Client: The site I care about has a tryptophan in a loop, along with methionines, an isoleucine and lysines. It belongs to a TIGR03667 family PPOX class F420-dependent oxidoreductase from Chloroflexota, and the binder is a 79-residue minibinder.

The target sequence: MTVIISPELGARIDKAYYVWFTTVRSDGMPQPTPVWFIREGETFLIYSQPNAQKIANIAANNKVALSFADSHDAEAFFVIMGEATVDHAPVKANENPIYQQKYAQGIVDIKMTPESMAAMFSSLIRVTPIRVREQ

The starting binder: SDDDGDLDDDEEKFFERLLAAFLAYMKKNGEEFDEEEVRKQARKYVKAMRDDGNDDGKDLSDKEIRDLAKKLVIFILLN

Modelled complex:
């Protein structure tokens, strides 16, 4: 079953600087963390440290959620439920022009370079949406 | 001398200030954490700055350290 993100929802997603990414620990506890992300086609890309807890969580349980607050007003939000895969040898973050365009200032703000950020966050999580819930 | 991971005096001072800010932020936010893992991540970050040739850390005010630490907790400690 293919989930299609409408142009309107896609525009709302693309305005978000970060998203709450929830993975499930081996003990069943949900673990939400805020992450940088971009879209590629109908999927979502998140660069991560290879030894991060969310990587281990995904290996044990690939069901994940992306939770967006669409405005300062609690009446606008949406959630994407999906499945995650991990690629430990991806196209690097510094070689992804959409990622660099979105996060150039963020990388400067954490006092890194595109190269050092990509070296540290060298694994790629790809989330394929299964269900979208919006308000 | 600088062994493979050793920080110089300025880098060590920056590391200690950054580590203190990490721990304060994580305690304030109720995060369950291992202090030794937080220390390892702070050191990894400071080494990455050194490898970039960036020595700005020694000149940051306390406010700038706290602001940087907030961003890095998200990127490094929680991810």
């Amino acid at each position: 079953m293919t989930v299609i993100i409408s142009p309107e929802l896609g525009a709302r997603i693309d305005k978000a600087y970060y998203v709450w990414f929830t993975t499930v620990r081996s003990d069943g506890m949900p673990q939400p963390t805020p992450v940088w992300f971009i879209r590629e086609g109908e999927t979502f890309l998140i660069y991560s440290q290879p030894n991060a807890q969310k990587i281990a969580n995904i290996a044990a349980n690939n069901k994940v959620a992306l939770s967006f607050a669409d405005s300062h007003d609690a009446e606008a939000f949406f959630v994407i439920m999906g499945e995650a895969t991990v690629d430990h040898a991806p196209v690097k973050a510094n070689e992804n022009p959409i990622y660099q365009q979105k996060y150039a200032q963020g990388i400067v703000d954490i006092k890194m370079t595109p190269e050092s950020m990509a070296a540290m966050f060298s694994s790629l999580i790809r989330v394929t949406p299964i269900r979208v819930r919006e308000q | 001398s600088d062994d493979d991971g050793d920080l110089d005096d300025d880098e060590e001072k920056f590391f200690e200030r950054l580590l203190a800010a990490f721990l304060a932020y994580m305690k304030k936010n109720g995060e369950e954490f291992d202090e030794e893992e937080v220390r390892k991540q702070a050191r990894k970050y400071v080494k990455a700055m050194r490898d970039d040739g960036n020595d700005d850390g020694k000149d940051l005010s306390d406010k700038e350290i706290r602001d940087l630490a907030k961003k890095l907790v998200i990127f490094i400690l929680l991810n």

How do they fit together?

Consultant: Binder helices 2 and 4 meet the target stretch around Ile110, Lys111 and Met112. The binder's Phe75 rests against that tryptophan, target Trp36, and its tail reaches target Gln49 and Lys54. Every structure and binding effect here comes from computation, not measurement. Each variant is built on the best design so far, the incumbent, and compared with it.

Client: What does Asp52Leu do in helix 2?

Consultant: It is predicted to impair binding greatly. The aspartate hydrogen-bonds to target Ser116 and to both the side chain and backbone of target Thr113. Leucine merely leans on Ser116. Its hydrocarbon side chain cannot replace those polar links, which probably matter in this starting arrangement.

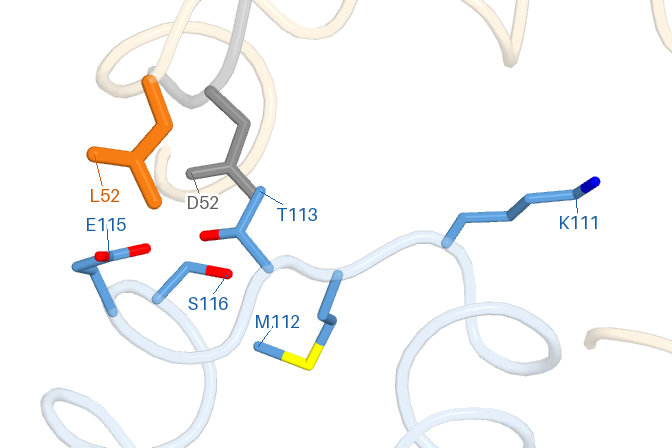
Asp52Leu near target Thr113 and Ser116, with the old side chain gray, the new one orange and target residues blue. Dashes in these pictures mark polar contacts in a single prediction; only those that persist from model to model count as bonds in the text.

Client: And Leu60Val, in a loop?

Consultant: That variant is expected to be a much weaker binder. Leucine lies against target Lys111, while the shorter valine has no lasting contact. Lysine has a long hydrocarbon stem beneath its charge, and covering it may take leucine's reach. New hydrogen bonds elsewhere do not compensate.

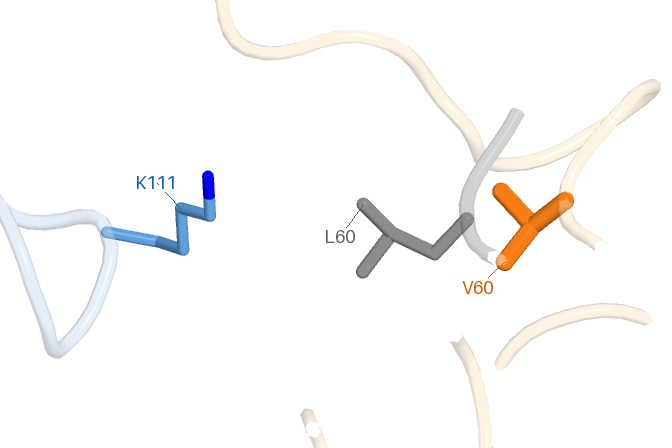
Leu60Val beside target Lys111.

Client: How about Tyr45Phe + Phe75Ala?

Consultant: Together they are expected to hurt badly. In helix 2, binder position 45 loses its hydroxyl and its hydrogen bond to the backbone of target Ile110, though the ring still meets target Met112. In helix 4, alanine leaves target Trp36 and only grazes target Ile110 and Phe121. Binder Asn79 also loses hydrogen bonds. This pair alone cannot show which mutation is responsible.

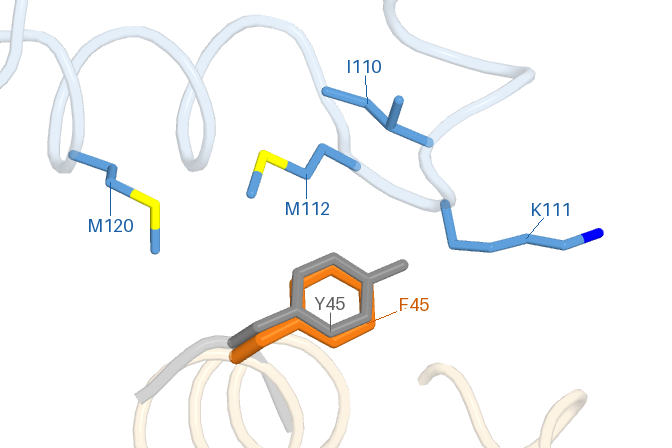
Tyr45Phe with target Ile110, Lys111, Met112 and Met120.

Client: What happens with Ala48Pro?

Consultant: It is predicted to bind far worse. Alanine brushes target Met112 and Met120, but the proline variant cannot be placed reliably on the target. Proline lacks the backbone hydrogen that a helix needs, so it may distort helix 2.

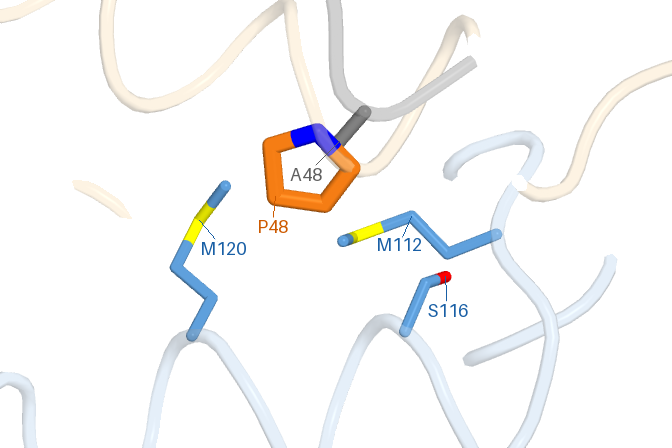
Ala48Pro laid onto the earlier design's pose, near target Met112, Ser116 and Met120.

Client: And Ala48Val + Ile76Gly?

Consultant: This pair is predicted to improve binding, and it becomes the incumbent. Valine settles against target Met120, offering more nonpolar surface than alanine. In the tail, position 76 gives up its own contact with that methionine and its backbone hydrogen bond to target Gln49, which binder Leu77 takes over. Binder Asp56 gains a salt bridge to target Lys111, while binder Asp52 loses its hydrogen bonds to target Thr113. Valine may fill space while glycine lets the tail rearrange, but their contributions cannot be separated.

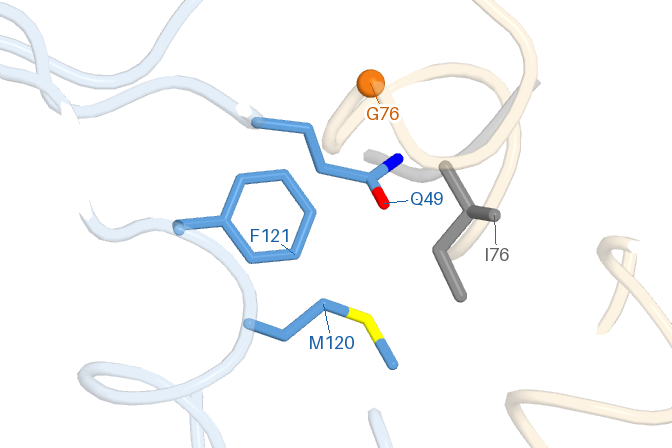
Ile76Gly among target Gln49, Met120 and Phe121.

Client: On that incumbent, what about Tyr45Phe + Leu78Val?

Consultant: The variant is predicted to bind worse. Phenylalanine stays against target Met112 but cannot hydrogen-bond to the backbone of target Ile110. Tail position 78 has no persistent contact with either side chain. The missing hydroxyl is therefore the likelier cause, although valine could affect the tail's shape.

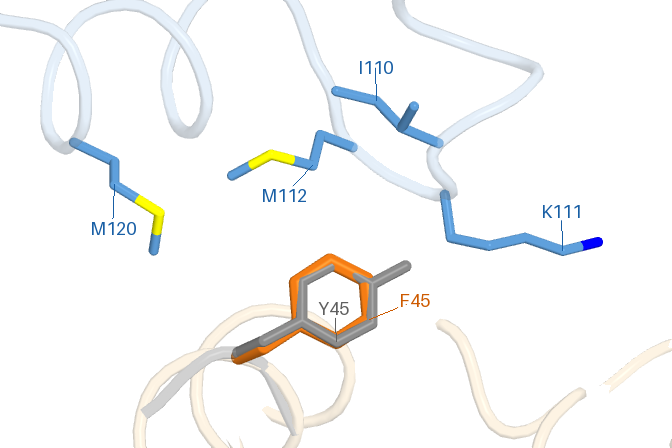
Tyr45Phe near target Ile110 and Met112.

Client: How does Phe75Tyr + Leu77Gln fare?

Consultant: It is expected to hurt. Phenylalanine touches target Trp36, Ile110, Met117 and Phe121, whereas tyrosine keeps only the tryptophan. Binder position 77 leaves target Gln49 and Met120, and its glutamine hydrogen-bonds to target Thr33 and the Pro34 backbone. Both mutations add polarity where there were greasy contacts, so either could be costly.

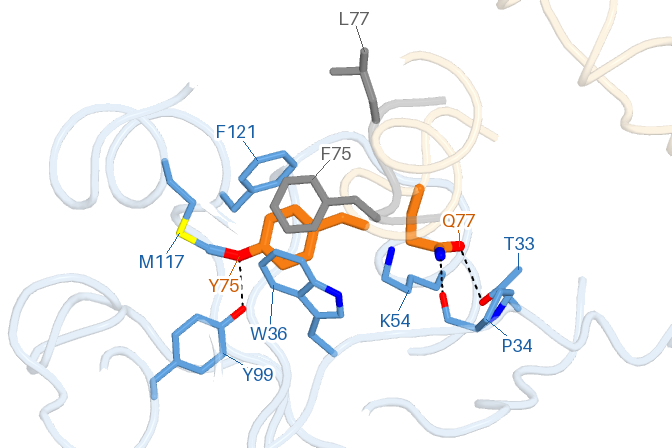
Phe75Tyr + Leu77Gln with target Thr33, Pro34, Trp36 and Lys54.

Client: And Phe75Leu?

Consultant: Predicted binding is essentially unchanged, so the incumbent stays. Leucine retains target Trp36, Met117 and Phe121, and binder Lys71 picks up the contact with target Ile110. An aromatic ring appears unnecessary here.

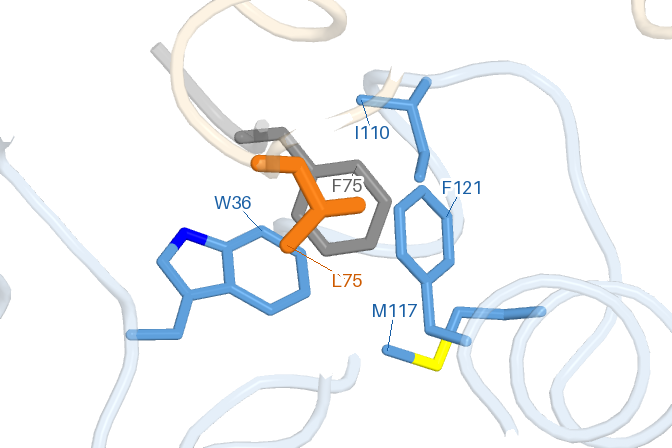
Phe75Leu among target Trp36, Ile110, Met117 and Phe121.

Client: What about Asn79Ala, at the tip of the tail?

Consultant: That is expected to give a weaker binder. Asparagine sits against target Thr33, and its backbone hydrogen-bonds to target Gln53 and Lys54. Alanine holds none of these. Since it has the same backbone groups, the asparagine side chain probably helps position them.

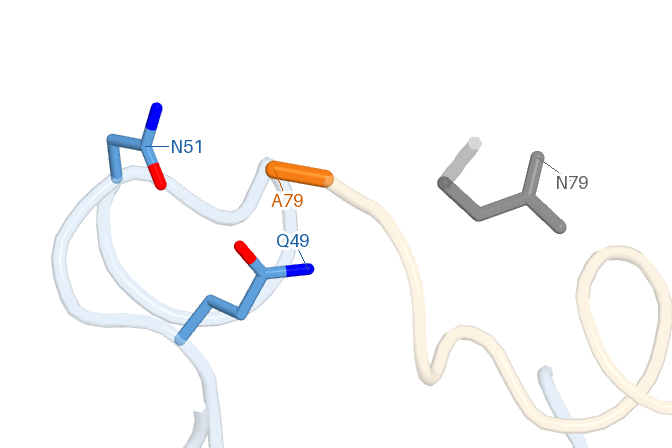
Asn79Ala, with the old binder laid onto the new pose and target Gln49 and Asn51 drawn.

Client: And Gln41Val + Leu77Tyr?

Consultant: They are predicted to impair binding. In helix 2, glutamine skims target Gln49 and Asn51, and valine loses even that. Tyrosine preserves leucine's contacts and adds target Phe121, but binder Lys44 loses a hydrogen bond to target Gln49. Disturbing that polar neighborhood may outweigh the added packing, though neither mutation is isolated.

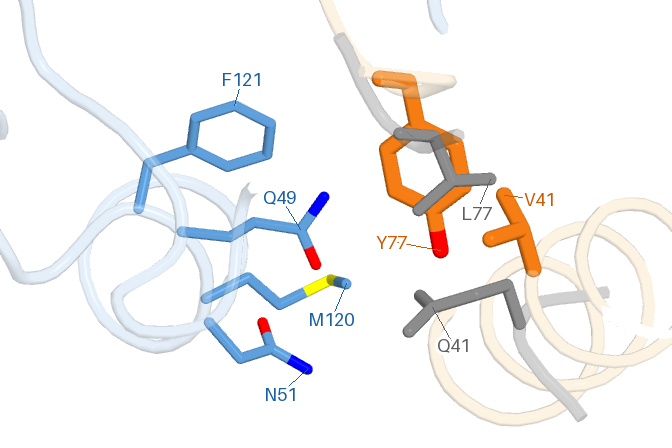
Gln41Val + Leu77Tyr with target Gln49, Asn51, Met120 and Phe121.

Client: What does Leu77Ile do alone?

Consultant: It is predicted to bind worse. Isoleucine keeps the backbone hydrogen bond to target Gln49, stays against target Met120 and also reaches target Phe121. The contacts do not explain the loss.

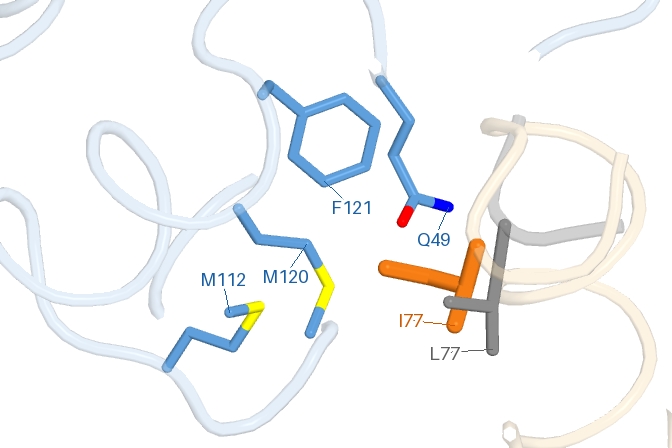
Leu77Ile near target Gln49, Met120 and Phe121.

Client: How about Asp52Tyr + Phe75Ile?

Consultant: That variant is expected to bind about as well as the incumbent, and is not kept. Tyrosine trades the hydrogen bond to target Ser116 for packing against that serine and target Glu115. Isoleucine holds target Trp36, Met117 and Phe121 but not Ile110. At target Lys111, the salt bridge from binder Asp56 goes, while binder Asn54 gains a hydrogen bond to the backbone. Gains and losses may cancel.

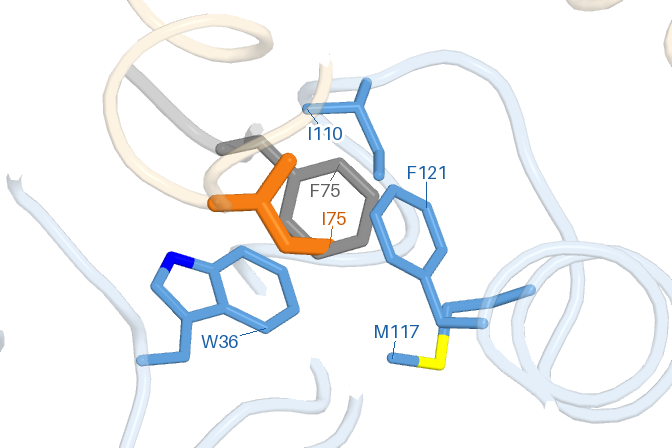
Phe75Ile among target Trp36, Ile110, Met117 and Phe121.

Client: And Tyr45Lys + Phe75Ala?

Consultant: The combination is expected to be a far weaker binder. Lysine hydrogen-bonds to the backbone of target Ile110 and Lys111 and still meets target Met112. Alanine keeps target Trp36 and Phe121 but loses Ile110 and Met117. A flexible, charged chain may substitute poorly for a ring beside methionine, but this pair cannot settle that.

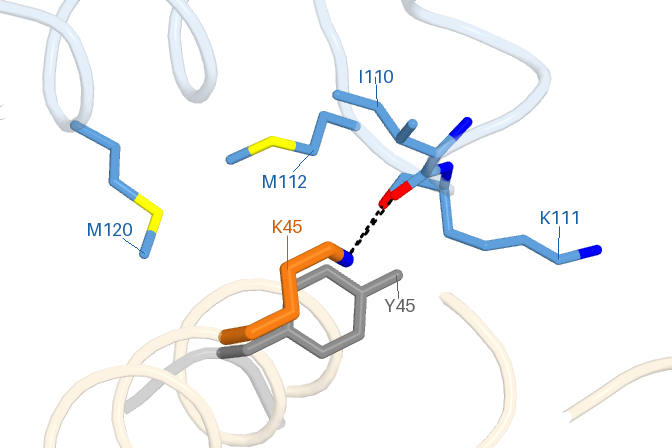
Tyr45Lys with target Ile110, Lys111 and Met112.

Client: What happens with Gln41Tyr?

Consultant: It is expected to hurt considerably. The ring presses on target Gln49 and Met120, where glutamine made only light contact with the target. However, binder Lys44 loses its hydrogen bond to that Gln49, and binder Asp56 loses its salt bridge to target Lys111. The extra bulk may displace more useful interactions.

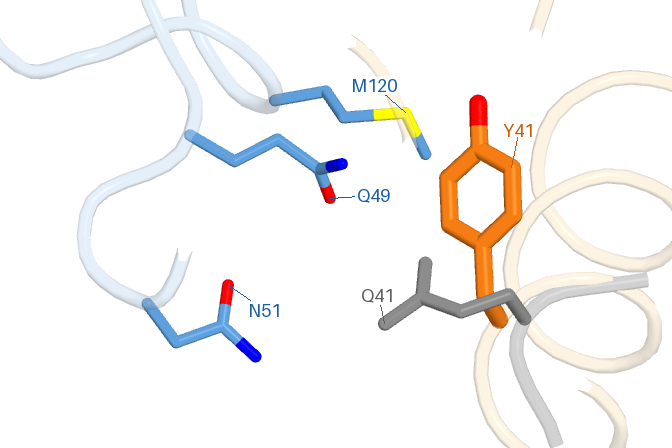
Gln41Tyr beside target Gln49, Asn51 and Met120.

Client: And Phe75Ala alone?

Consultant: It is predicted to bind better and becomes the incumbent. Alanine keeps target Trp36 while giving up target Ile110, Met117 and Phe121. Elsewhere, binder Glu32 gains a salt bridge and a backbone hydrogen bond to target Arg25, despite approaching the like charge of target Asp27. The smaller side chain may let the binder seat differently. This also points to Tyr45Lys as the liability in Tyr45Lys + Phe75Ala, which was built on the same parent.

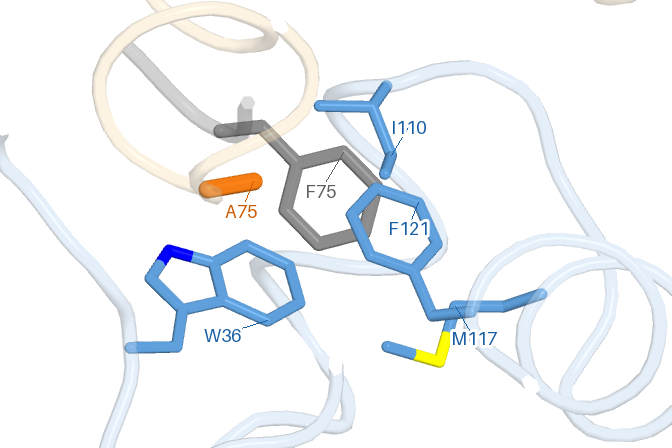
Phe75Ala among target Trp36, Ile110, Met117 and Phe121.

Client: From there, what about Asp52Met + Ala75Leu?

Consultant: They are predicted to impair binding severely. Methionine lies against target Met112 and Ser116 but gives up the hydrogen bond to the serine. Leucine regains target Met117 and Phe121. Meanwhile, binder Glu32 loses its backbone bond to target Arg25, and binder Asp56 its salt bridge, although binder Lys71 forms one with target Asp109. Restoring bulk may undo the new seating, but the methionine could share the blame.

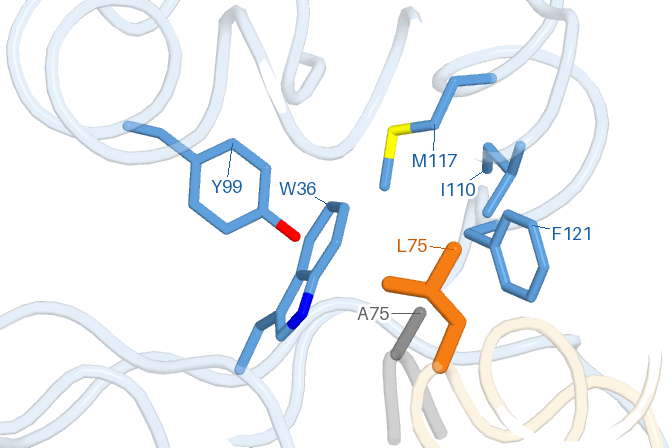
Ala75Leu with target Trp36, Met117 and Phe121.

Client: How does Gly57Val fare in helix 3?

Consultant: It is predicted to bind much worse. Glycine has no stable target contact, and valine just grazes target Lys111. Binder Leu68 comes off that lysine, binder Lys71 leaves target Asp109, and the backbone bond to target Arg25 disappears, despite gains elsewhere. A branched side chain may not suit the local backbone shape.

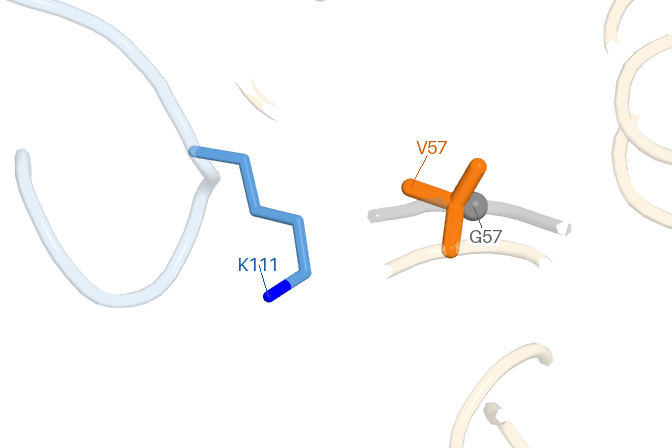
Gly57Val near target Lys111.

Client: And Ile65Val in helix 4?

Consultant: It is expected to make no real difference, and the incumbent stands. Neither side chain engages the target, and trimming a methyl group appears tolerable.

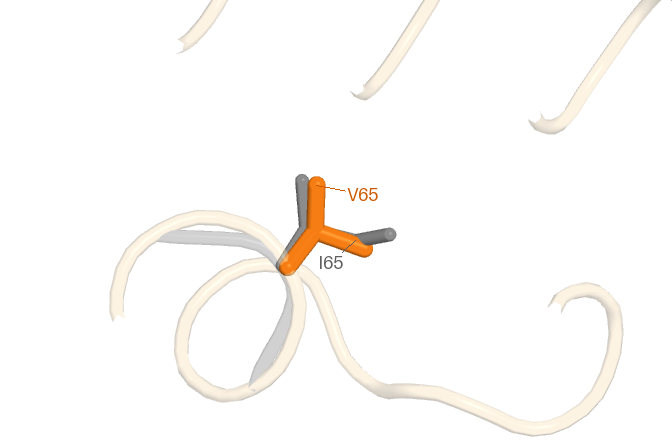
Ile65Val, with no target residue close enough to be drawn.

Client: Which design comes out best overall?

Consultant: The one carrying Ala48Val + Phe75Ala + Ile76Gly. It is predicted to bind far better than the start, and its interface is modelled with confidence.

Its sequence: SDDDGDLDDDEEKFFERLLAAFLAYMKKNGEEFDEEEVRKQARKYVKVMRDDGNDDGKDLSDKEIRDLAKKLVIAGLLN

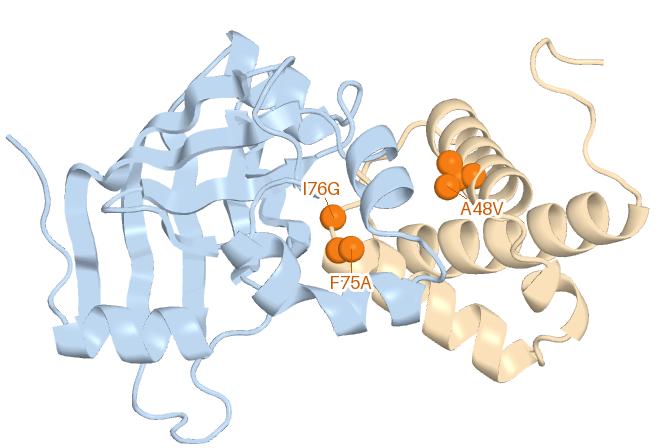
The whole final complex, with the target pale blue, the binder pale orange and side chains that differ from the start as orange spheres.

Client: So what does this target want from a binder?

Consultant: The predictions favor nonpolar cover around target Ile110, Lys111 and Met112, supplied by binder Val48, Met49, Leu60, Leu68 and Leu72. They also appear to favor tyrosine at binder position 45, with its ring against the methionines and its hydroxyl bonded to the target backbone, though it was never changed alone. Around that patch, binder Glu32, Asp52 and Asp56 offer acidic partners to target Arg25, Ser116 and Lys111, respectively.

Facing target Trp36, alanine is the preferred residue at binder position 75. The tail attaches largely through backbone hydrogen bonds to target Gln31, Gln49, Gln53 and Lys54, and does best with binder Leu77, Asn79 and Gly76, the last introduced together with Val48.

The predictions disfavor proline at binder position 48, valine at 57 or 60, tyrosine at 41 and, at least in the starting design, leucine at 52. Be wary of adding bulk simply to touch more of the target, because here local gains often come with lost polar links elsewhere.